A tyrosine on one of the target's helices lay in the middle of the site, with several binder side chains gathered around it. The target was an XRE family transcriptional regulator from Lactobacillus delbrueckii. All structures and binding effects described here were computed, and none was measured.

Target sequence: MIRQNSDVRAAIKASGLKQYEVATLMNVSASYLSQLLLQPLSEGHKKRIMAAIKQGESLKGEQE

Starting minibinder, 84 residues: PSRRARRVLRALDEAERQVRAYAARTGDYLAASALRLLDKVRRFVEKHGYDDRELARLFDEVLWLVVGNPELSDIAMEAYWRSQ

This is the structural model for those sequences.
């Protein structure tokens, strides 16, 4: 089964962040982010998600 | 109102403007519901000022209402992001 938004999902996986950690950085629920990822992302949503990923990567050393 | 409360109110002003433009262009009835929920957030801020937990709860209602609509979702998410 092909999952929606494979590029964004791959970016999250490559970052080492859990999906719920990305949701936390976006200040939304894990359920909300999960729902967004099941549908085509707008450019605005993709931008916000990628910003959260970058932020999380910067903080990753503090979450060990 | 505090600086944080004014930030929220400005974000809501822009979001309401954009939702109204969307409604005028598309006729989509979802916009009316989005405007009602944005007004609920505005009224909370006008009465109680900035409250991080309650604003998160109120914006969650907006975000879930419009989650299936890309344009309205972008407007709502931007308003929430700018409010922080």
């Amino acid at each position: 089964m092909i999952r929606q938004n494979s590029d964004v999902r791959a970016a999250i996986k490559a970052s080492g962040l859990k999906q719920y950690e990305v949701a936390t950085l976006m200040n939304v629920s894990a359920s909300y982010l999960s729902q967004l990822l099941l549908q085509p992302l707008s450019e605005g949503h993709k931008k916000r998600i990628m910003a959260a990923i970058k932020q999380g990567e910067s903080l990753k050393g503090e979450q060990e | 109102p505090s600086r944080r409360a004014r930030r929220v109110l400005r974000a809501l002003d822009e979001a309401e403007r954009q939702v109204r433009a969307y409604a005028a262009r598309t006729g989509d009835y979802l916009a009316a519901s989005a405007l009602r929920l944005l007004d609920k957030v505005r009224r909370f801020v006008e009465k109680h000022g900035y409250d991080d937990r309650e604003l998160a709860r109120l914006f969650d209602e907006v975000l879930w209402l419009v989650v299936g609509n890309p344009e309205l979702s972008d407007i709502a998410m931007e308003a929430y992001w700018r409010s922080q």

In the starting model, binder residues L63 and W64 on helix 3, V67 in the following loop and M77 on helix 4 all touched that tyrosine, target Y32. Also on helix 4, D74 hydrogen-bonded to target S42 and the H45 backbone, while E78 and W81 met target R48. Binder Y80 and Q84 lay against target N27. Each design was made from the parent sequence, meaning the best one up to that point, and compared with it.

## Design 1: W81E

The W81E variant probably bound more strongly than the starting sequence, according to the prediction. The tryptophan on helix 4 had rested against target M26 and R48. Glutamate gave up M26 but stayed against R48 and formed a salt bridge with it, replacing the one from binder E78. Binder S73 also gained hydrogen bonds to target Y32 and H45. Pairing opposite charges here plausibly helped, and W81E was carried forward.

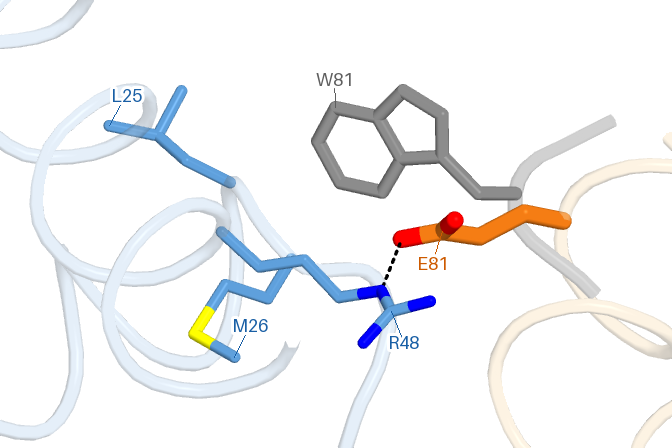
W81E beside target L25, M26 and R48, with the old side chain in gray, the new one in orange and target residues in blue. Only one of the repeated predictions is pictured each time, with dashes for its possible hydrogen bonds; the text follows the consensus of the predictions, so the two can differ.

## Design 2: M77E

Predicted affinity for the M77E variant went down sharply. In the parent sequence, this helix 4 methionine lay among target V28, Y32, H45 and R48. The variant had no reliable placement on the target. Burying a carboxylate there may have cost more than the nearby arginine could repay.

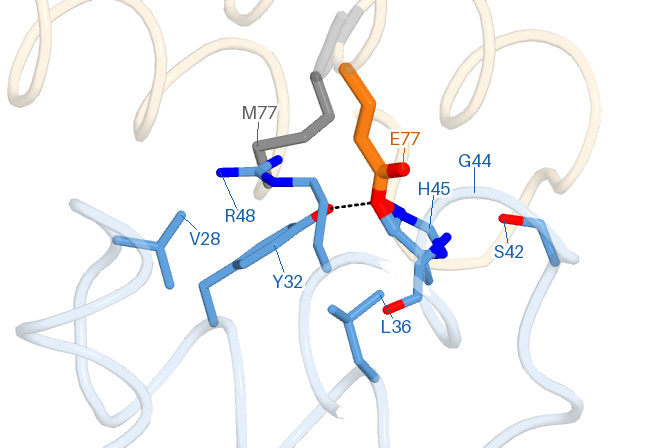
M77E among target residues including V28, Y32, H45 and R48.

## Design 3: W64Y and P70S

With W64Y and P70S together, the modelled complex bound far less tightly than that of the parent sequence. W64 had covered target S31, Y32 and Q35, and P70 on helix 4 had touched target S42. No trustworthy complex emerged, so the effect of a smaller ring could not be separated from that of losing a rigid proline.

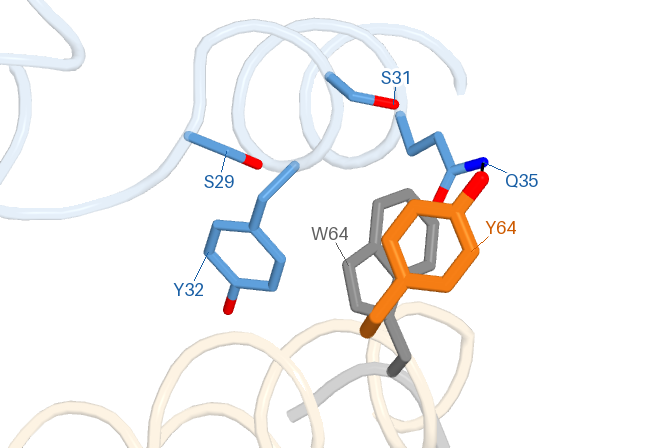
W64Y with target S29, S31, Y32 and Q35.

## Design 4: M77F

Against the parent sequence, M77F was logged as far worse in predicted binding. Phenylalanine kept the position hydrophobic, yet the binder's placement became uncertain. The space between target V28, Y32, H45 and R48 perhaps suited a slender, flexible chain better than a rigid ring.

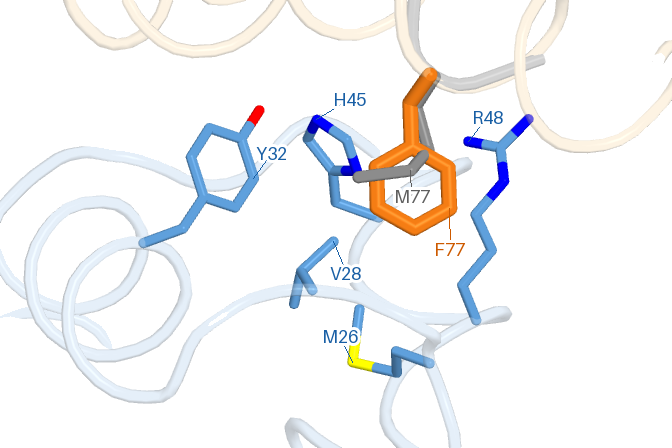
M77F next to target M26, V28, Y32, H45 and R48.

## Design 5: E81V

Computed binding with E81V worsened. Valine still touched target R48 but could not form a salt bridge. Binder E78 resumed its own bridge to R48, and Y80 gained a hydrogen bond to target N27, without making up the difference. Glutamate had now outranked two uncharged residues at 81, suggesting that its charge mattered, and it stayed.

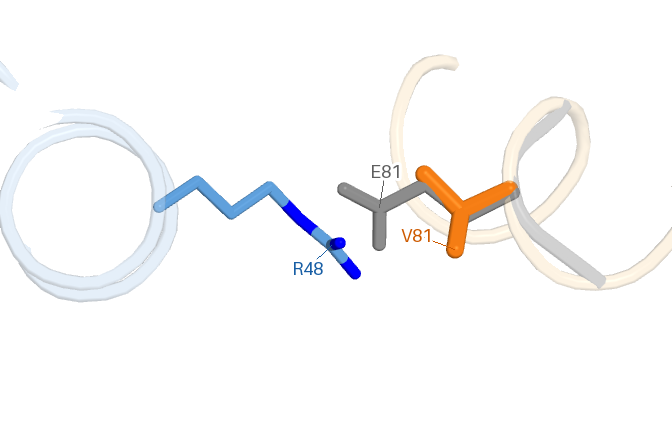
E81V alongside target R48.

## Design 6: Q84I

The Q84I variant was predicted to bind more strongly. The binder's last residue lost its hydrogen bond to target N27 but remained in contact with it. Elsewhere, binder E78 regained its salt bridge to target R48, and S73 stopped packing against target H45. These changes did not clearly explain the gain, though a hydrogen bond at a chain end may be worth little. Q84I joined W81E in the parent sequence.

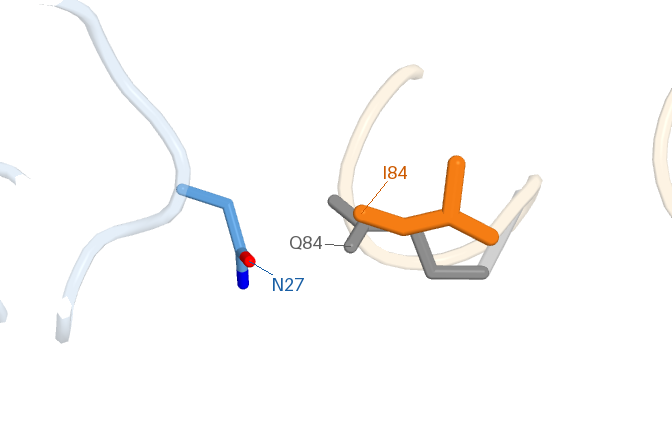
Q84I beside target N27.

## Design 7: Y80Q

Predicted affinity for the Y80Q variant fell steeply. The helix 4 tyrosine had leaned on target N27, and with glutamine no dependable binding arrangement was found. Glutamine can form hydrogen bonds but lacks the broad ring, which may have been needed against this target loop.

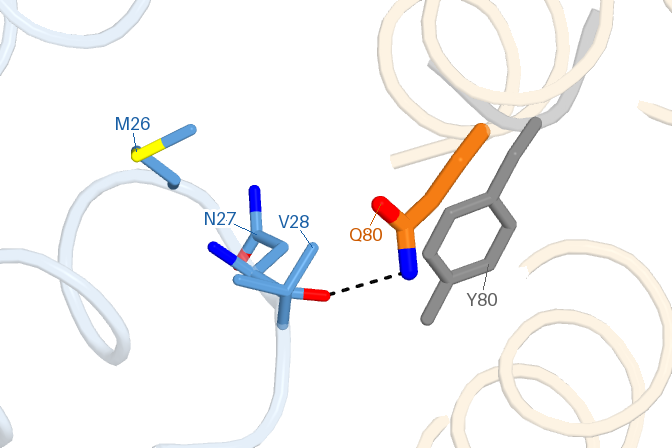
Y80Q with target M26, N27 and V28.

## Design 8: W64M

The modelled W64M complex bound more tightly than that of the parent sequence. Methionine on helix 3 kept the contacts with target Y32 and Q35 and let go of S31. Binder D60 gained a hydrogen bond to target S29, and D74 gained one to target H45. Binder V67 reached target L36 while losing its backbone hydrogen bond to Q39. The slimmer side chain may have let its neighbours settle more closely, and W64M was kept.

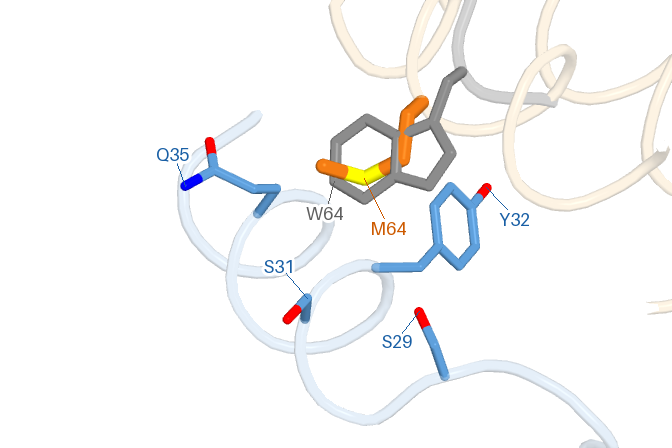
W64M near target S29, S31, Y32 and Q35.

## Design 9: Y80S

Set against the parent sequence, Y80S came out far worse in the prediction. Tyrosine had both touched target N27 and hydrogen-bonded to its backbone, whereas the serine variant could not be placed with confidence. Serine retained a hydroxyl, but probably on too short a side chain to span the gap.

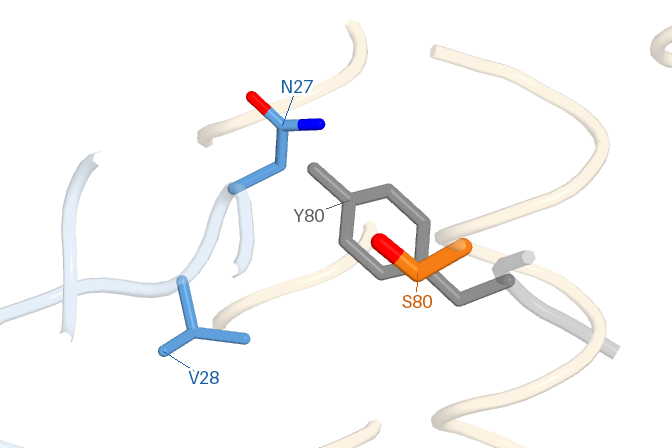
Y80S beside target N27 and V28.

## Design 10: S73Y

Expected binding with S73Y worsened greatly. The small serine on helix 4 had hydrogen-bonded to target Y32 and H45. The variant gave no convincing complex, possibly because a tyrosine ring crowded a spot where the two proteins approached closely.

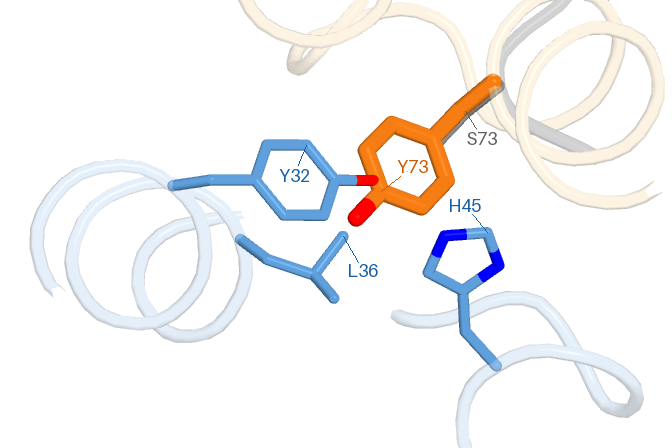
S73Y laid onto the parent sequence's pose, with target Y32, L36 and H45.

## Design 11: S73W

The S73W variant was predicted to bind far less strongly. Tryptophan removed the hydroxyl that had met target Y32 and H45, and the binding geometry was left unresolved. This second aromatic replacement supported the inference that position 73 had little spare room.

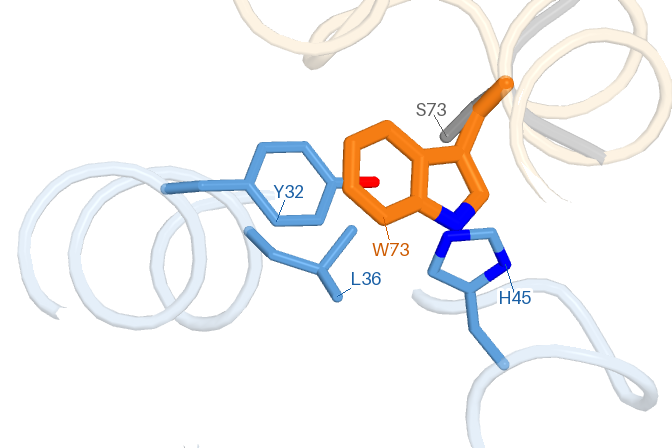
S73W superimposed on the parent sequence's pose, near target Y32, L36 and H45.

## Design 12: Y80S and E81S

Predicted affinity with Y80S and E81S dropped a long way. The edits removed the ring that lay on target N27 and the charge that paired with target R48, and no reliable complex remained. Y80S alone had already caused a large loss, so any added cost of E81S was hidden.

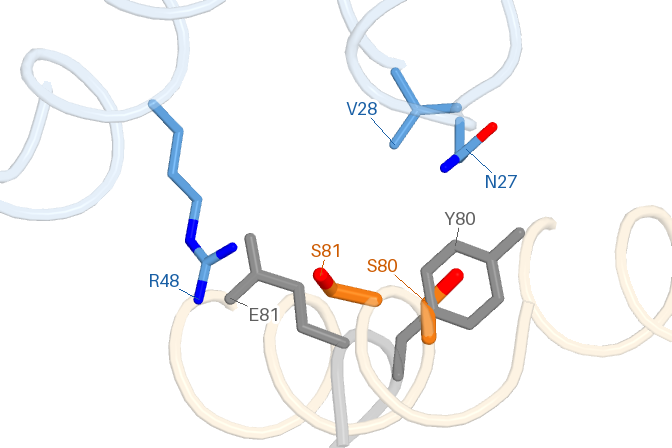
Y80S and E81S with target N27, V28 and R48.

## Design 13: V67S and E81W

The complex carrying V67S and E81W was computed to bind much less tightly than that of the parent sequence. The loop valine had nestled against target Y32, Q35 and L36, and E81 had bridged to target R48. The new contacts were too uncertain to read. Losing either the hydrophobic packing or the charge pair could have contributed.

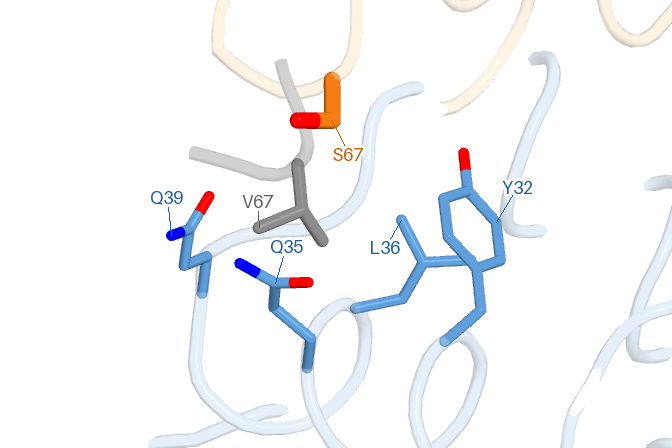
V67S beside target Y32, Q35, L36 and Q39.

## Design 14: V67Y

Relative to the parent sequence, V67Y registered as far worse in predicted binding. Tyrosine offered more surface than valine to target Y32, Q35 and L36, but the binder found no well-defined position. The ring was probably too large for the space beside that target helix.

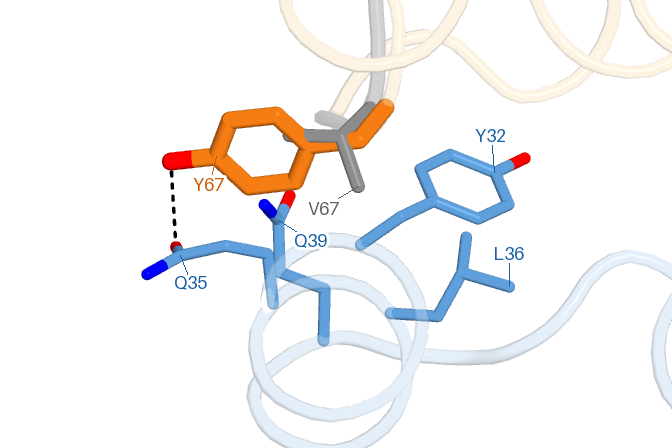
V67Y with target Y32, Q35, L36 and Q39.

## Design 15: S73G and D74E

Predicted binding with S73G and D74E improved. Glycine gave up the serine's hydrogen bonds to target Y32 and H45 and only grazed H45. Glutamate kept the aspartate's hydrogen bond to target S42 and salt bridge to R48, added contact with G44, and hydrogen-bonded to the backbone of H45. Binder M77 lost touch with target V28 and H45.

A longer acid beside a smaller neighbour may have seated helix 4 more favorably, but neither edit was tried alone. Both entered the parent sequence.

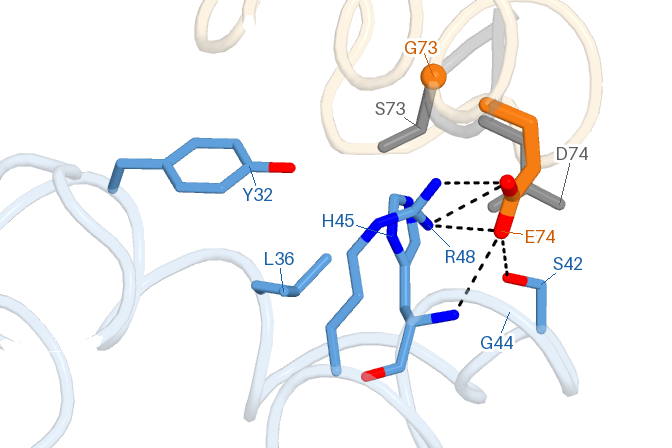
S73G and D74E among target Y32, L36, S42, G44, H45 and R48.

## Design 16: Y80L

The Y80L variant was expected to bind much less strongly. Leucine could offer target N27 a hydrophobic surface, but could not reproduce the tyrosine's hydrogen bond to its backbone. As with glutamine and serine, no credible complex resulted, suggesting that the position needed some combination of tyrosine's reach, ring and hydroxyl.

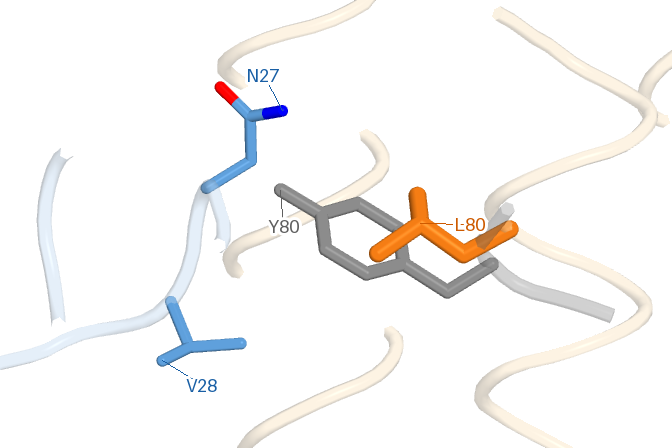
Y80L overlaid on the parent sequence's pose, beside target N27 and V28.

## Design 17: L63T

Computed affinity for the L63T variant went down by a wide margin. Leucine had reached from helix 3 to target Y32, and without it the binder's placement was doubtful. Threonine is shorter, more polar and less favorable in a helix, any of which might have weakened the packing.

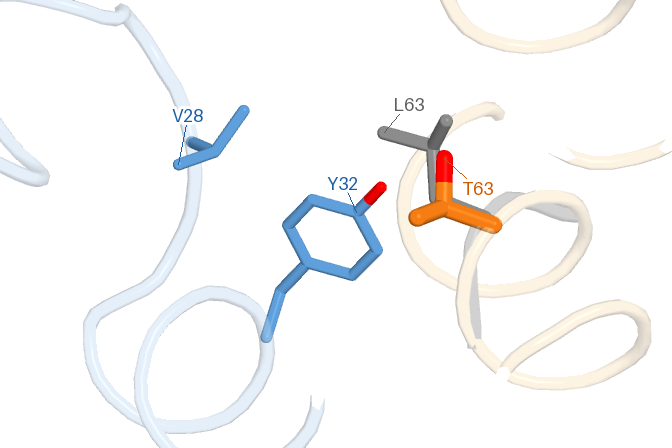
L63T laid onto the parent sequence's pose, with target V28 and Y32.

## Design 18: V67H

The V67H complex was predicted to bind far less tightly than that of the parent sequence. Histidine put a polar ring where valine had met target Y32, Q35 and L36, and yielded no dependable structure. Taken with the other variants at 67, this pointed toward a compact, nonpolar side chain.

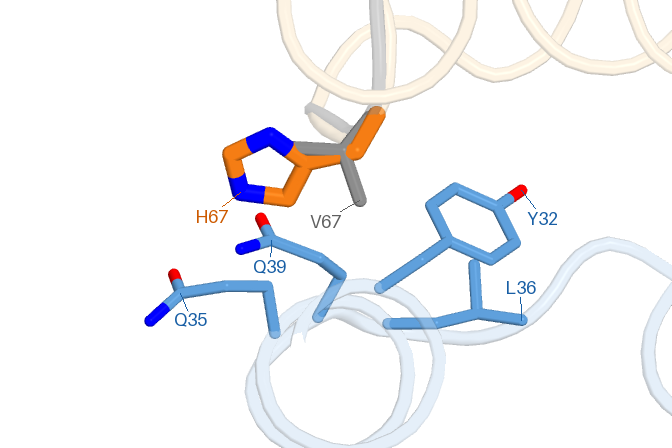
V67H superimposed on the parent sequence's pose, near target Y32, Q35, L36 and Q39.

## The best design and what the predictions favored

Design 15 ranked best overall, carrying W64M, S73G, D74E, W81E and Q84I. Its predicted binding was far better than that of the starting sequence, and its interface was modelled with confidence.

Final sequence: PSRRARRVLRALDEAERQVRAYAARTGDYLAASALRLLDKVRRFVEKHGYDDRELARLFDEVLMLVVGNPELGEIAMEAYERSI

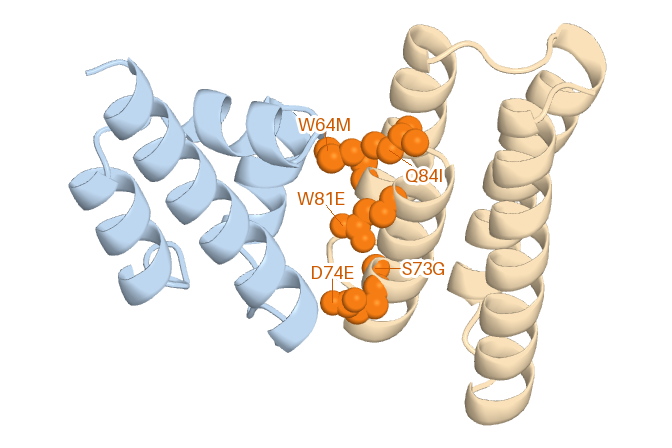
The whole final complex, with the target in pale blue, the binder in pale orange and side chains that differ from the start as orange spheres.

Around target Y32, the predictions favored nonpolar side chains without rings: leucine at binder position 63, methionine at 64 and 77, and valine at 67. Beside this cluster, binder D60 hydrogen-bonded to target S29, though it was never varied. Toward target R48 they favored acids at binder 74 and 81, with a small residue at 73; the advantage of G73 and E74 was seen only as a pair. At target N27 they favored tyrosine at binder 80, and isoleucine over glutamine at 84.

The edits to avoid, on these predictions, were bulky rings at binder 67, 73 or 77, polar or charged replacements in the cluster around target Y32, smaller substitutes for binder Y80, and removal of the negative charge at 81.